Side-chain changes in a minibinder against DsrE

A helical methionine sat at the heart of the binding site on the target, the sulfur reduction protein DsrE from Marinobacter. The site also held small helical residues, aromatic rings and several charged groups, and a 94-residue minibinder lay across it with two helices. Every structure here was predicted, and every binding outcome was inferred from those models rather than measured.

Target sequence: MDRRYLFVIDRAPYGDWSGRETLDMALSAAAFDQPVALLFTEAGVNWLREQQHPTAIEQKTVSRNLSAAALFGIEALYADQSSLDRFAMTQTDPSLDVTPITSIREVEDQFTDVVRL

Starting binder: SMAEKMALLIDLFNKLEGIMYRLIREGDQSPQALHALEIVAELIVIFYEKIKQVRDENPGNPEVQRQFAENQPHMERVVAIAEEVIRELRRLAQ

Modelled complex:
Amino acid sequence: MDRRYLFVIDRAPYGDWSGRETLDMALSAAAFDQPVALLFTEAGVNWLREQQHPTAIEQKTVSRNLSAAALFGIEALYADQSSLDRFAMTQTDPSLDVTPITSIREVEDQFTDVVRL
Amino acid sequence: SMAEKMALLIDLFNKLEGIMYRLIREGDQSPQALHALEIVAELIVIFYEKIKQVRDENPGNPEVQRQFAENQPHMERVVAIAEEVIRELRRLAQ
């Protein structure tokens, strides 16, 4: 049976380790050829903000973690459109290939496992 | 280099270990929390098999062999815990 993992990041990247732990699980699964995607919802969409002045260590770490996602072959970065609107995000970081979505359920239904920490 | 790859894999293994122990310590019994715990435990087991594969594919690389040997007892203890977690979660599902 083929496993396909969706890891959901629903908390902001600052001062909270749960989003980082979720990303680490996703990278680990993707590194060994498991089909993996990420879904950013709620405050988690803040991971996708454009970093125009990366002067803080936290901002540098966020950018490096997301760049690793592409390197490990994570298949998709989904972002909940209603969450993007709530956080006033008219554009995500252009270096990231983000796919906005309007139905979380329809996306979750494409995966065998939906993981929330 | 393969030595750098092995070091990265061991670092990721240690991060998975931390996640599993945190989920165990928190003790959240919700179906969502138990599913996350099962997934991280399964990943630990799979990841250790891949680390052993890198060891086996690089028999002539002394740094890869040294890194594996130094971490092997710890990783085996963690894998044993992950396997116990998986067995217990499956027992509870009966």

At the start, binder Leu16 and Ile19 on helix 1 and Ile39, Val40 and Leu43 on helix 2 surrounded that methionine, target Met25. Each mutant was made from the best binder so far, called the current lead, and compared with it. Mutations were carried forward only where stated.

The first mutation was leucine 23 to serine, on helix 1, where the leucine had rested against target Leu117. Carrying serine, the modelled complex appeared less stable than that of the starting binder. No reliable pose emerged to show the new contacts, but a short, polar side chain probably could not replace a hydrophobic pairing of leucines.

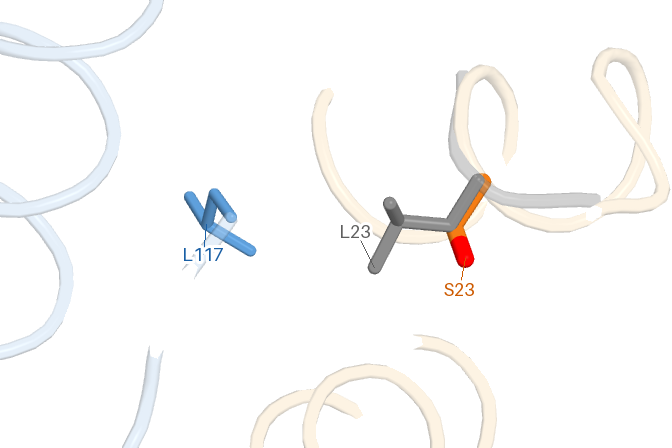
Leucine 23 to serine is shown beside target Leu117, with the old side chain gray, the new one orange and the target residue blue. In every panel, a dashed line is a polar contact in that particular model; the discussion ignores those that don't recur across predictions.

On helix 2, isoleucine 39 to leucine was paired with valine 40 to leucine. The isoleucine had touched target Tyr5, Met25, Asp113 and Val115, and the valine had touched Met25. When introduced together, these mutations greatly impaired predicted binding. The binder could not be placed with confidence. Leucine branches farther from the backbone than either original residue and may have fitted poorly around target Met25, though neither mutation could be blamed alone.

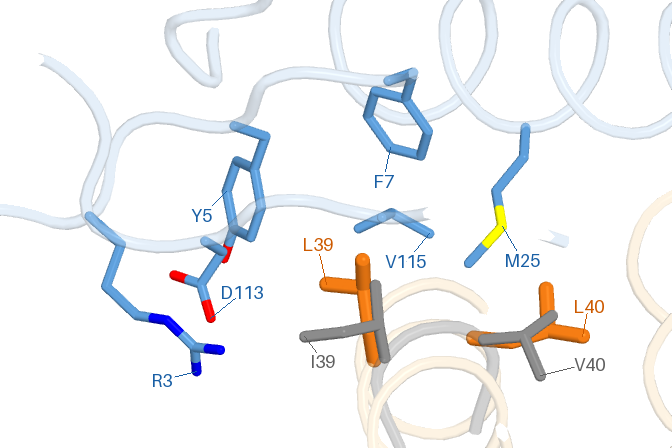
Isoleucine 39 to leucine and valine 40 to leucine are shown with target Arg3, Tyr5, Phe7, Met25, Asp113 and Val115.

Leucine 12 to methionine changed a helix 1 residue that had only grazed target Ser28 and Phe72. The bottom line was improved predicted binding, and this mutant became the current lead. The methionine packed against both of those target residues, probably because its longer, flexible chain spanned a gap that the branched leucine had left open.

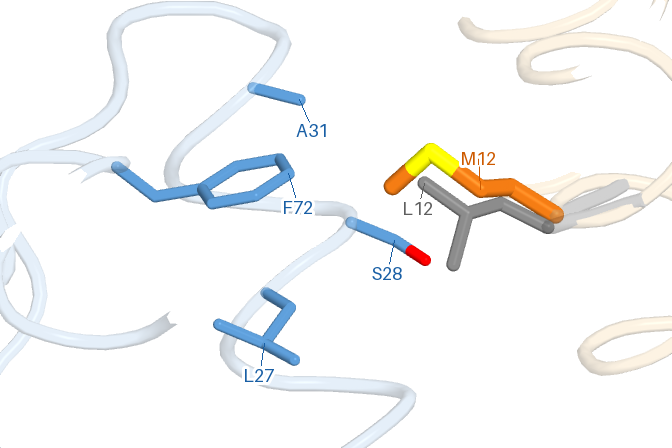
Leucine 12 to methionine is shown with target Leu27, Ser28, Ala31 and Phe72.

Isoleucine 39 to histidine replaced the helix 2 side chain lying on target Tyr5, Met25 and Val115. With histidine there, the predicted complex appeared far less stable than the current lead's. The model gave no dependable pose. A flat, polar ring was probably a poor match for this largely hydrophobic patch, where its nitrogens could lose water without finding hydrogen-bond partners.

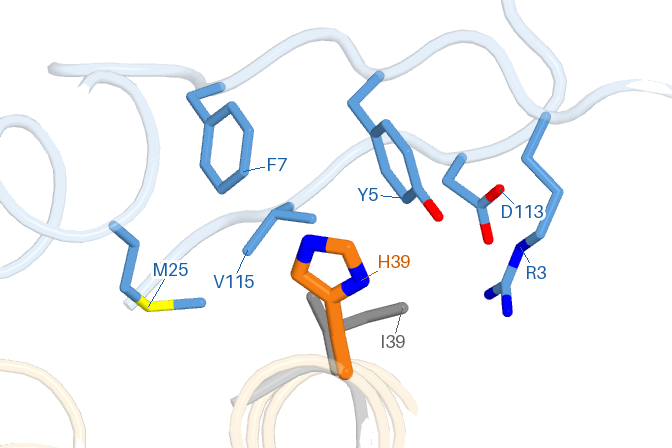
Isoleucine 39 to histidine is shown among target Arg3, Tyr5, Phe7, Met25, Asp113 and Val115.

In histidine 35 to arginine, also on helix 2, the original ring had leaned on target Asp113 and hydrogen-bonded to it. Once introduced, the mutation impaired computed binding. The arginine formed a salt bridge with Asp113 but came close to the like charge of target Arg3, while binder Ile39 traded its contact with target Val115 for Asp113. Repulsion and disturbed hydrophobic packing may have outweighed the new ion pair.

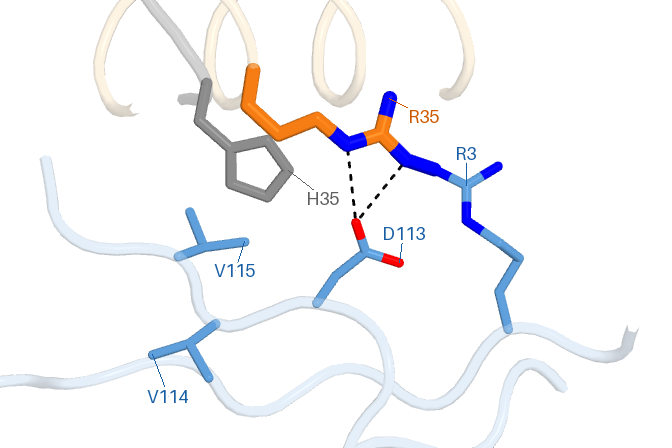
Histidine 35 to arginine is shown with target Arg3, Asp113, Val114 and Val115.

Glutamine 32 to phenylalanine altered a helix 2 residue that had lain against Arg116, in a target loop. The net result was poorer predicted binding. The phenylalanine lay against the same arginine, so the contacts did not explain the decline.

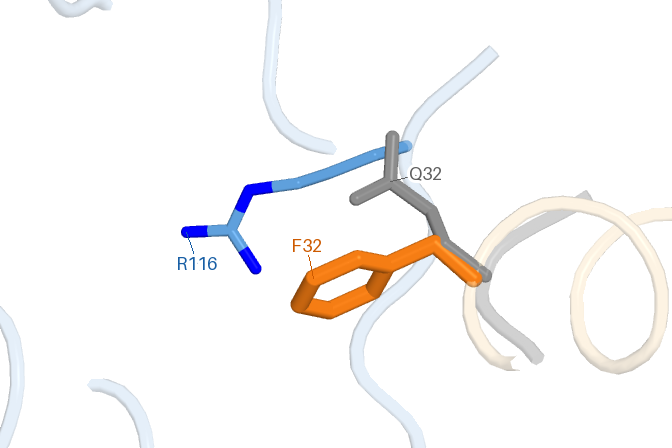
Glutamine 32 to phenylalanine is shown beside target Arg116.

Another helix 2 mutant combined isoleucine 39 to valine with leucine 43 to isoleucine. In the current lead, the former residue had touched target Tyr5, Met25 and Val115, and the latter target Ala29. Carrying both mutations, the modelled complex appeared more stable, and the mutant took over as the current lead. Binder Val39 kept the same partners, while Ile43 held target Ala29 and added Ser28. Side chains that branch near the backbone may have fitted this surface more snugly, but the gain could be credited only to the pair.

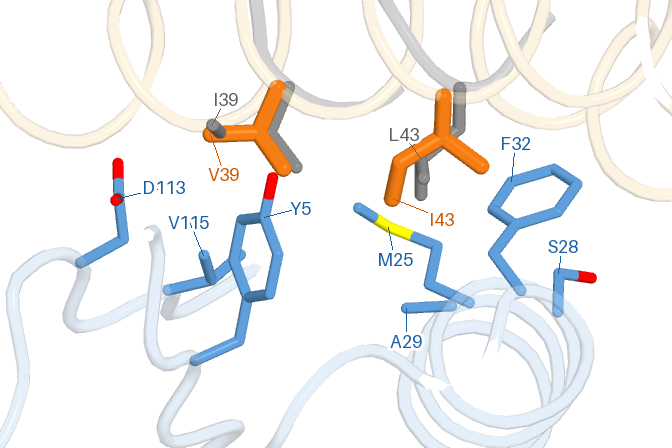
Isoleucine 39 to valine and leucine 43 to isoleucine are shown with target Tyr5, Met25, Ser28, Ala29, Phe32, Asp113 and Val115.

Methionine 12 to leucine restored the starting residue on helix 1, where the methionine by then touched target Leu27, Ser28 and Phe72. Introduced into this binder, the reversal severely impaired predicted binding. The leucine merely brushed target Asp24 and Ser28, which supported the idea that this patch needed methionine's reach as well as its hydrophobicity.

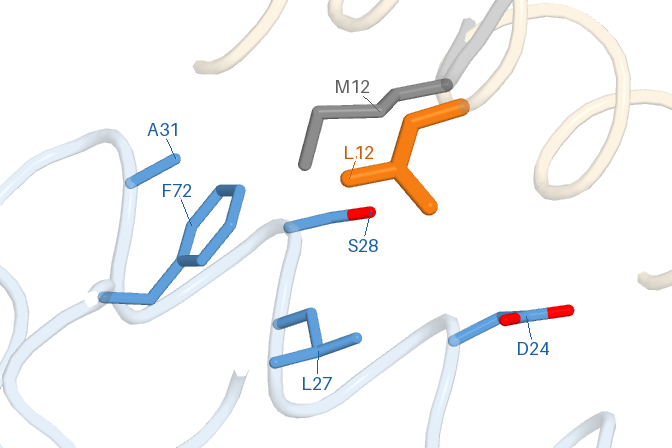
Methionine 12 to leucine is shown with target Asp24, Leu27, Ser28, Ala31 and Phe72.

Histidine 35 to asparagine exchanged the helix 2 ring that had packed against target Asp113 and hydrogen-bonded to it. The upshot was much poorer computed binding. The asparagine bonded to the backbone of target Val114 instead. Together with the arginine mutant, this suggested that a polar contact alone was insufficient, and that the ring's fit against the aspartate mattered.

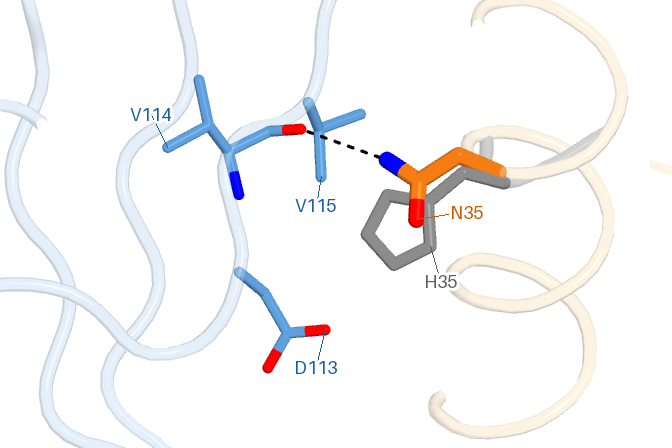
Histidine 35 to asparagine is shown with target Asp113, Val114 and Val115.

Glutamate 42 to glutamine put a neutral amide on helix 2 where the acid had formed a salt bridge with target Arg3. With this mutation, the modelled complex appeared less stable than the current lead's. The glutamine made only glancing contact with target Arg3 and Tyr5. Since the two side chains are nearly the same size, the missing charge was the likely cause.

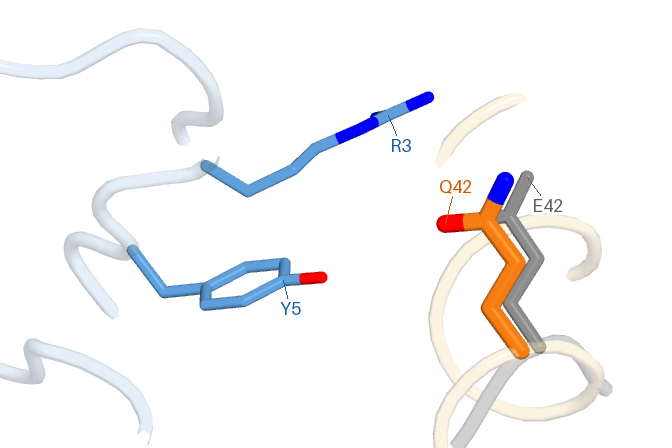
Glutamate 42 to glutamine is shown with target Arg3 and Tyr5.

On helix 1, arginine 22 to glutamine changed a residue that had lain along target Glu21 and formed a salt bridge with it. When introduced, the mutation sharply impaired predicted binding. The pose was too uncertain for contacts to be read. Shorter and uncharged, glutamine probably could not supply the attraction that had helped position this helix.

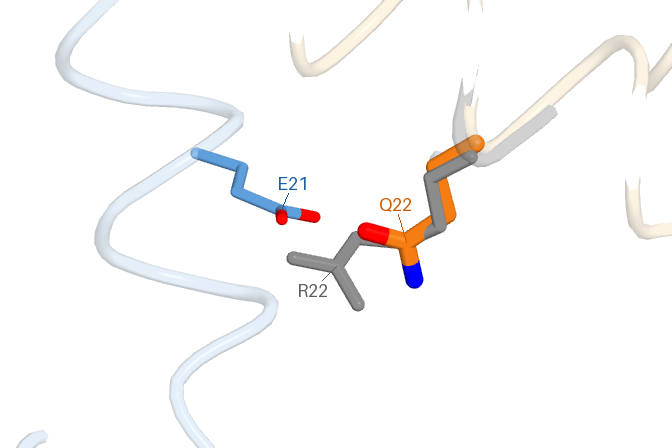
Arginine 22 to glutamine is shown beside target Glu21.

Lysine 15 to glycine removed a helix 1 side chain whose positive charge had sat near that of target Arg20. The bottom line was poorer predicted binding. The glycine made no consistent contact with the target. Any relief from repulsion may have been outweighed by a looser helix at this spot, or by the loss of a long side chain bordering the interface.

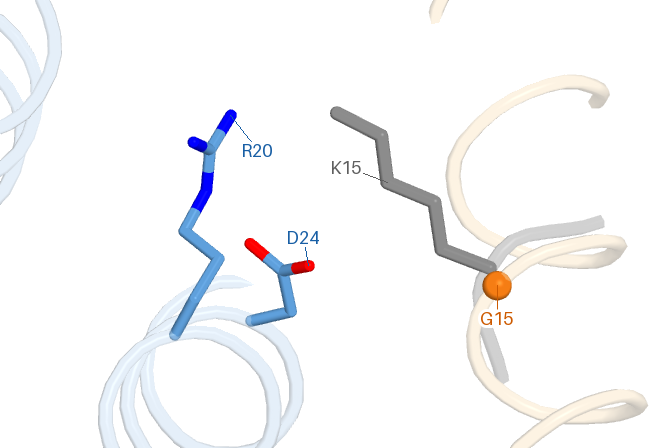
Lysine 15 to glycine is shown with target Arg20 and Asp24.

Phenylalanine 47 to glutamine replaced a helix 2 ring that had rested on target Ser28 and Phe32. Carrying glutamine, the computed complex appeared less stable than the current lead's. The new residue hydrogen-bonded to target Ser28 and still touched Phe32, and binder Met12 gained contact with target Ala31. These contacts did not account for the loss, although partly burying a polar amide may have cost more than its hydrogen bond returned.

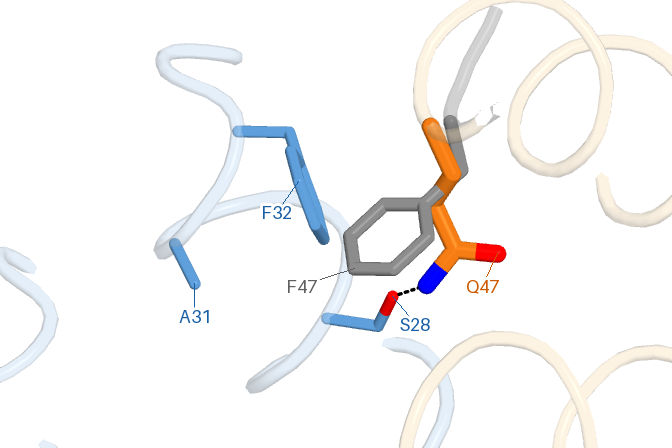
Phenylalanine 47 to glutamine is shown with target Ser28, Ala31 and Phe32.

Lysine 15 to arginine kept a positive charge on helix 1 where the lysine had approached target Arg20. In this binder, the mutation had no clear effect on predicted binding, and lysine was retained. The arginine stayed near target Arg20 but also packed against target Asp24 and formed a salt bridge with it, while binder Leu23 lost touch with target Leu117. The gain and the loss may have roughly cancelled.

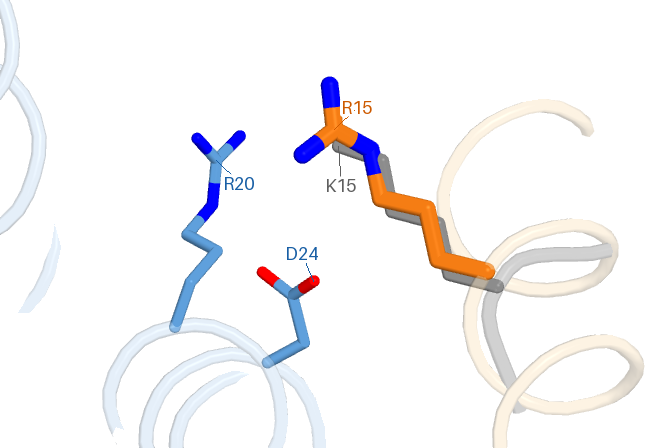
Lysine 15 to arginine is shown with target Arg20 and Asp24.

Lysine 50 to tryptophan placed a large aromatic group on helix 2, where the lysine had lain against target Phe32. The result was far poorer modelled binding. The tryptophan touched both Ala31 and Phe32 of the target, so lost contact was not the explanation. Its rigid bulk may have hindered close seating of the helices, or the lysine's charge may have been useful near target Asp33.

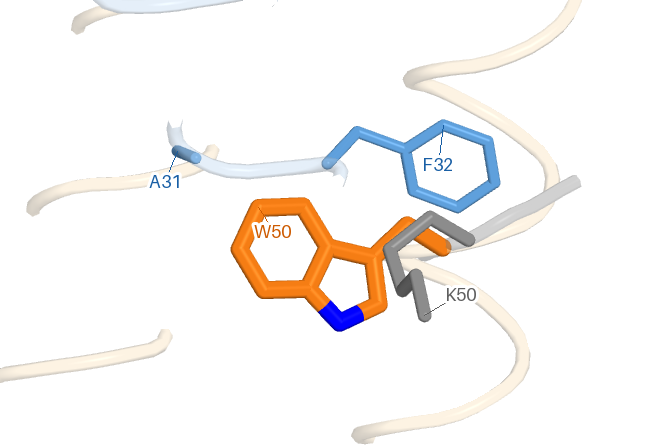
Lysine 50 to tryptophan is shown with target Ala31 and Phe32.

Phenylalanine 47 to glycine removed the helix 2 side chain that had touched target Ser28 and Phe32. Carrying glycine, the predicted complex appeared far more stable, and this mutant became the current lead. The glycine itself scarcely reached target Phe32, but helix 1 gained contacts: binder Leu8 with target Phe72, binder Leu9 with target Ala31, and binder Leu16 with target Phe32. The ring had probably kept these surfaces apart. Glycine could make room where the still sizeable glutamine could not, apparently enough to offset its usual cost in a helix.

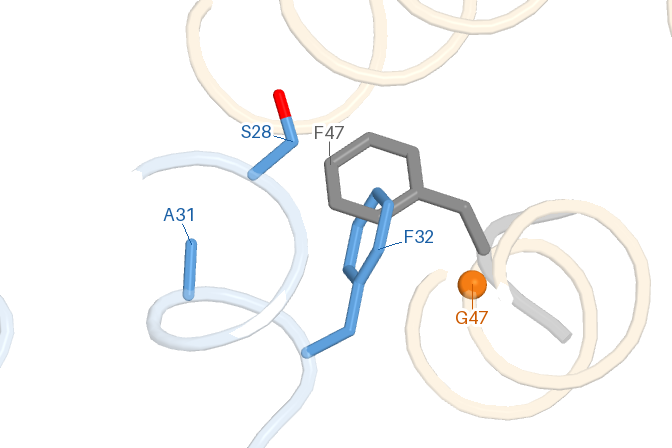
Phenylalanine 47 to glycine is shown with target Ser28, Ala31 and Phe32.

That mutant was the best overall, with a confidently modelled interface and far better predicted binding than the start. It carried leucine 12 to methionine, isoleucine 39 to valine, leucine 43 to isoleucine and phenylalanine 47 to glycine.

Final binder: SMAEKMALLIDMFNKLEGIMYRLIREGDQSPQALHALEVVAEIIVIGYEKIKQVRDENPGNPEVQRQFAENQPHMERVVAIAEEVIRELRRLAQ

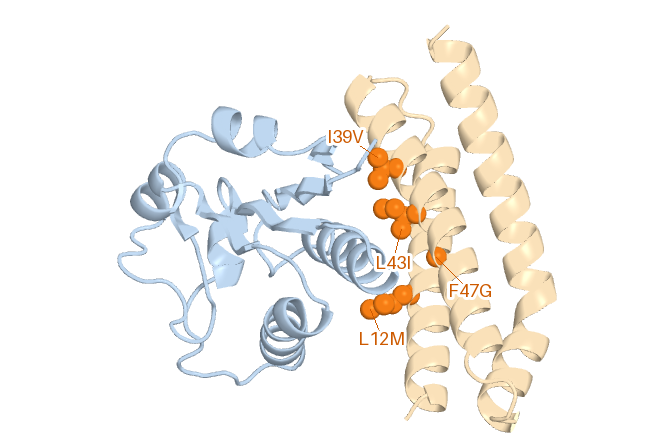
The whole final complex is shown with the target pale blue, the binder pale orange and the side chains that differ from the start as orange spheres.

The predictions favored a closely fitted hydrophobic core, with binder Leu16, Ile19, Val39 and Val40 around target Met25, binder Ile43 on target Ala29 and binder Leu23 on target Leu117. They preferred a long, flexible methionine at binder position 12, reaching target Ser28 and Phe72, and glycine at 47, apparently letting helix 1 close on target Ala31 and Phe32. Around the core, they favored binder Arg22, Glu42 and His35 opposite target Glu21, Arg3 and Asp113, respectively. Lysine or arginine served at binder position 15, and lysine at 50, which finally lay on target Phe32 and formed a salt bridge with target Asp33. In the binder, they disfavored neutralizing position 22 or 42, swapping His35 for arginine or asparagine, polar replacements at 23, 39 or 47, paired leucines at 39 and 40, glycine at 15, and bulky aromatic rings at 32, 47 or 50.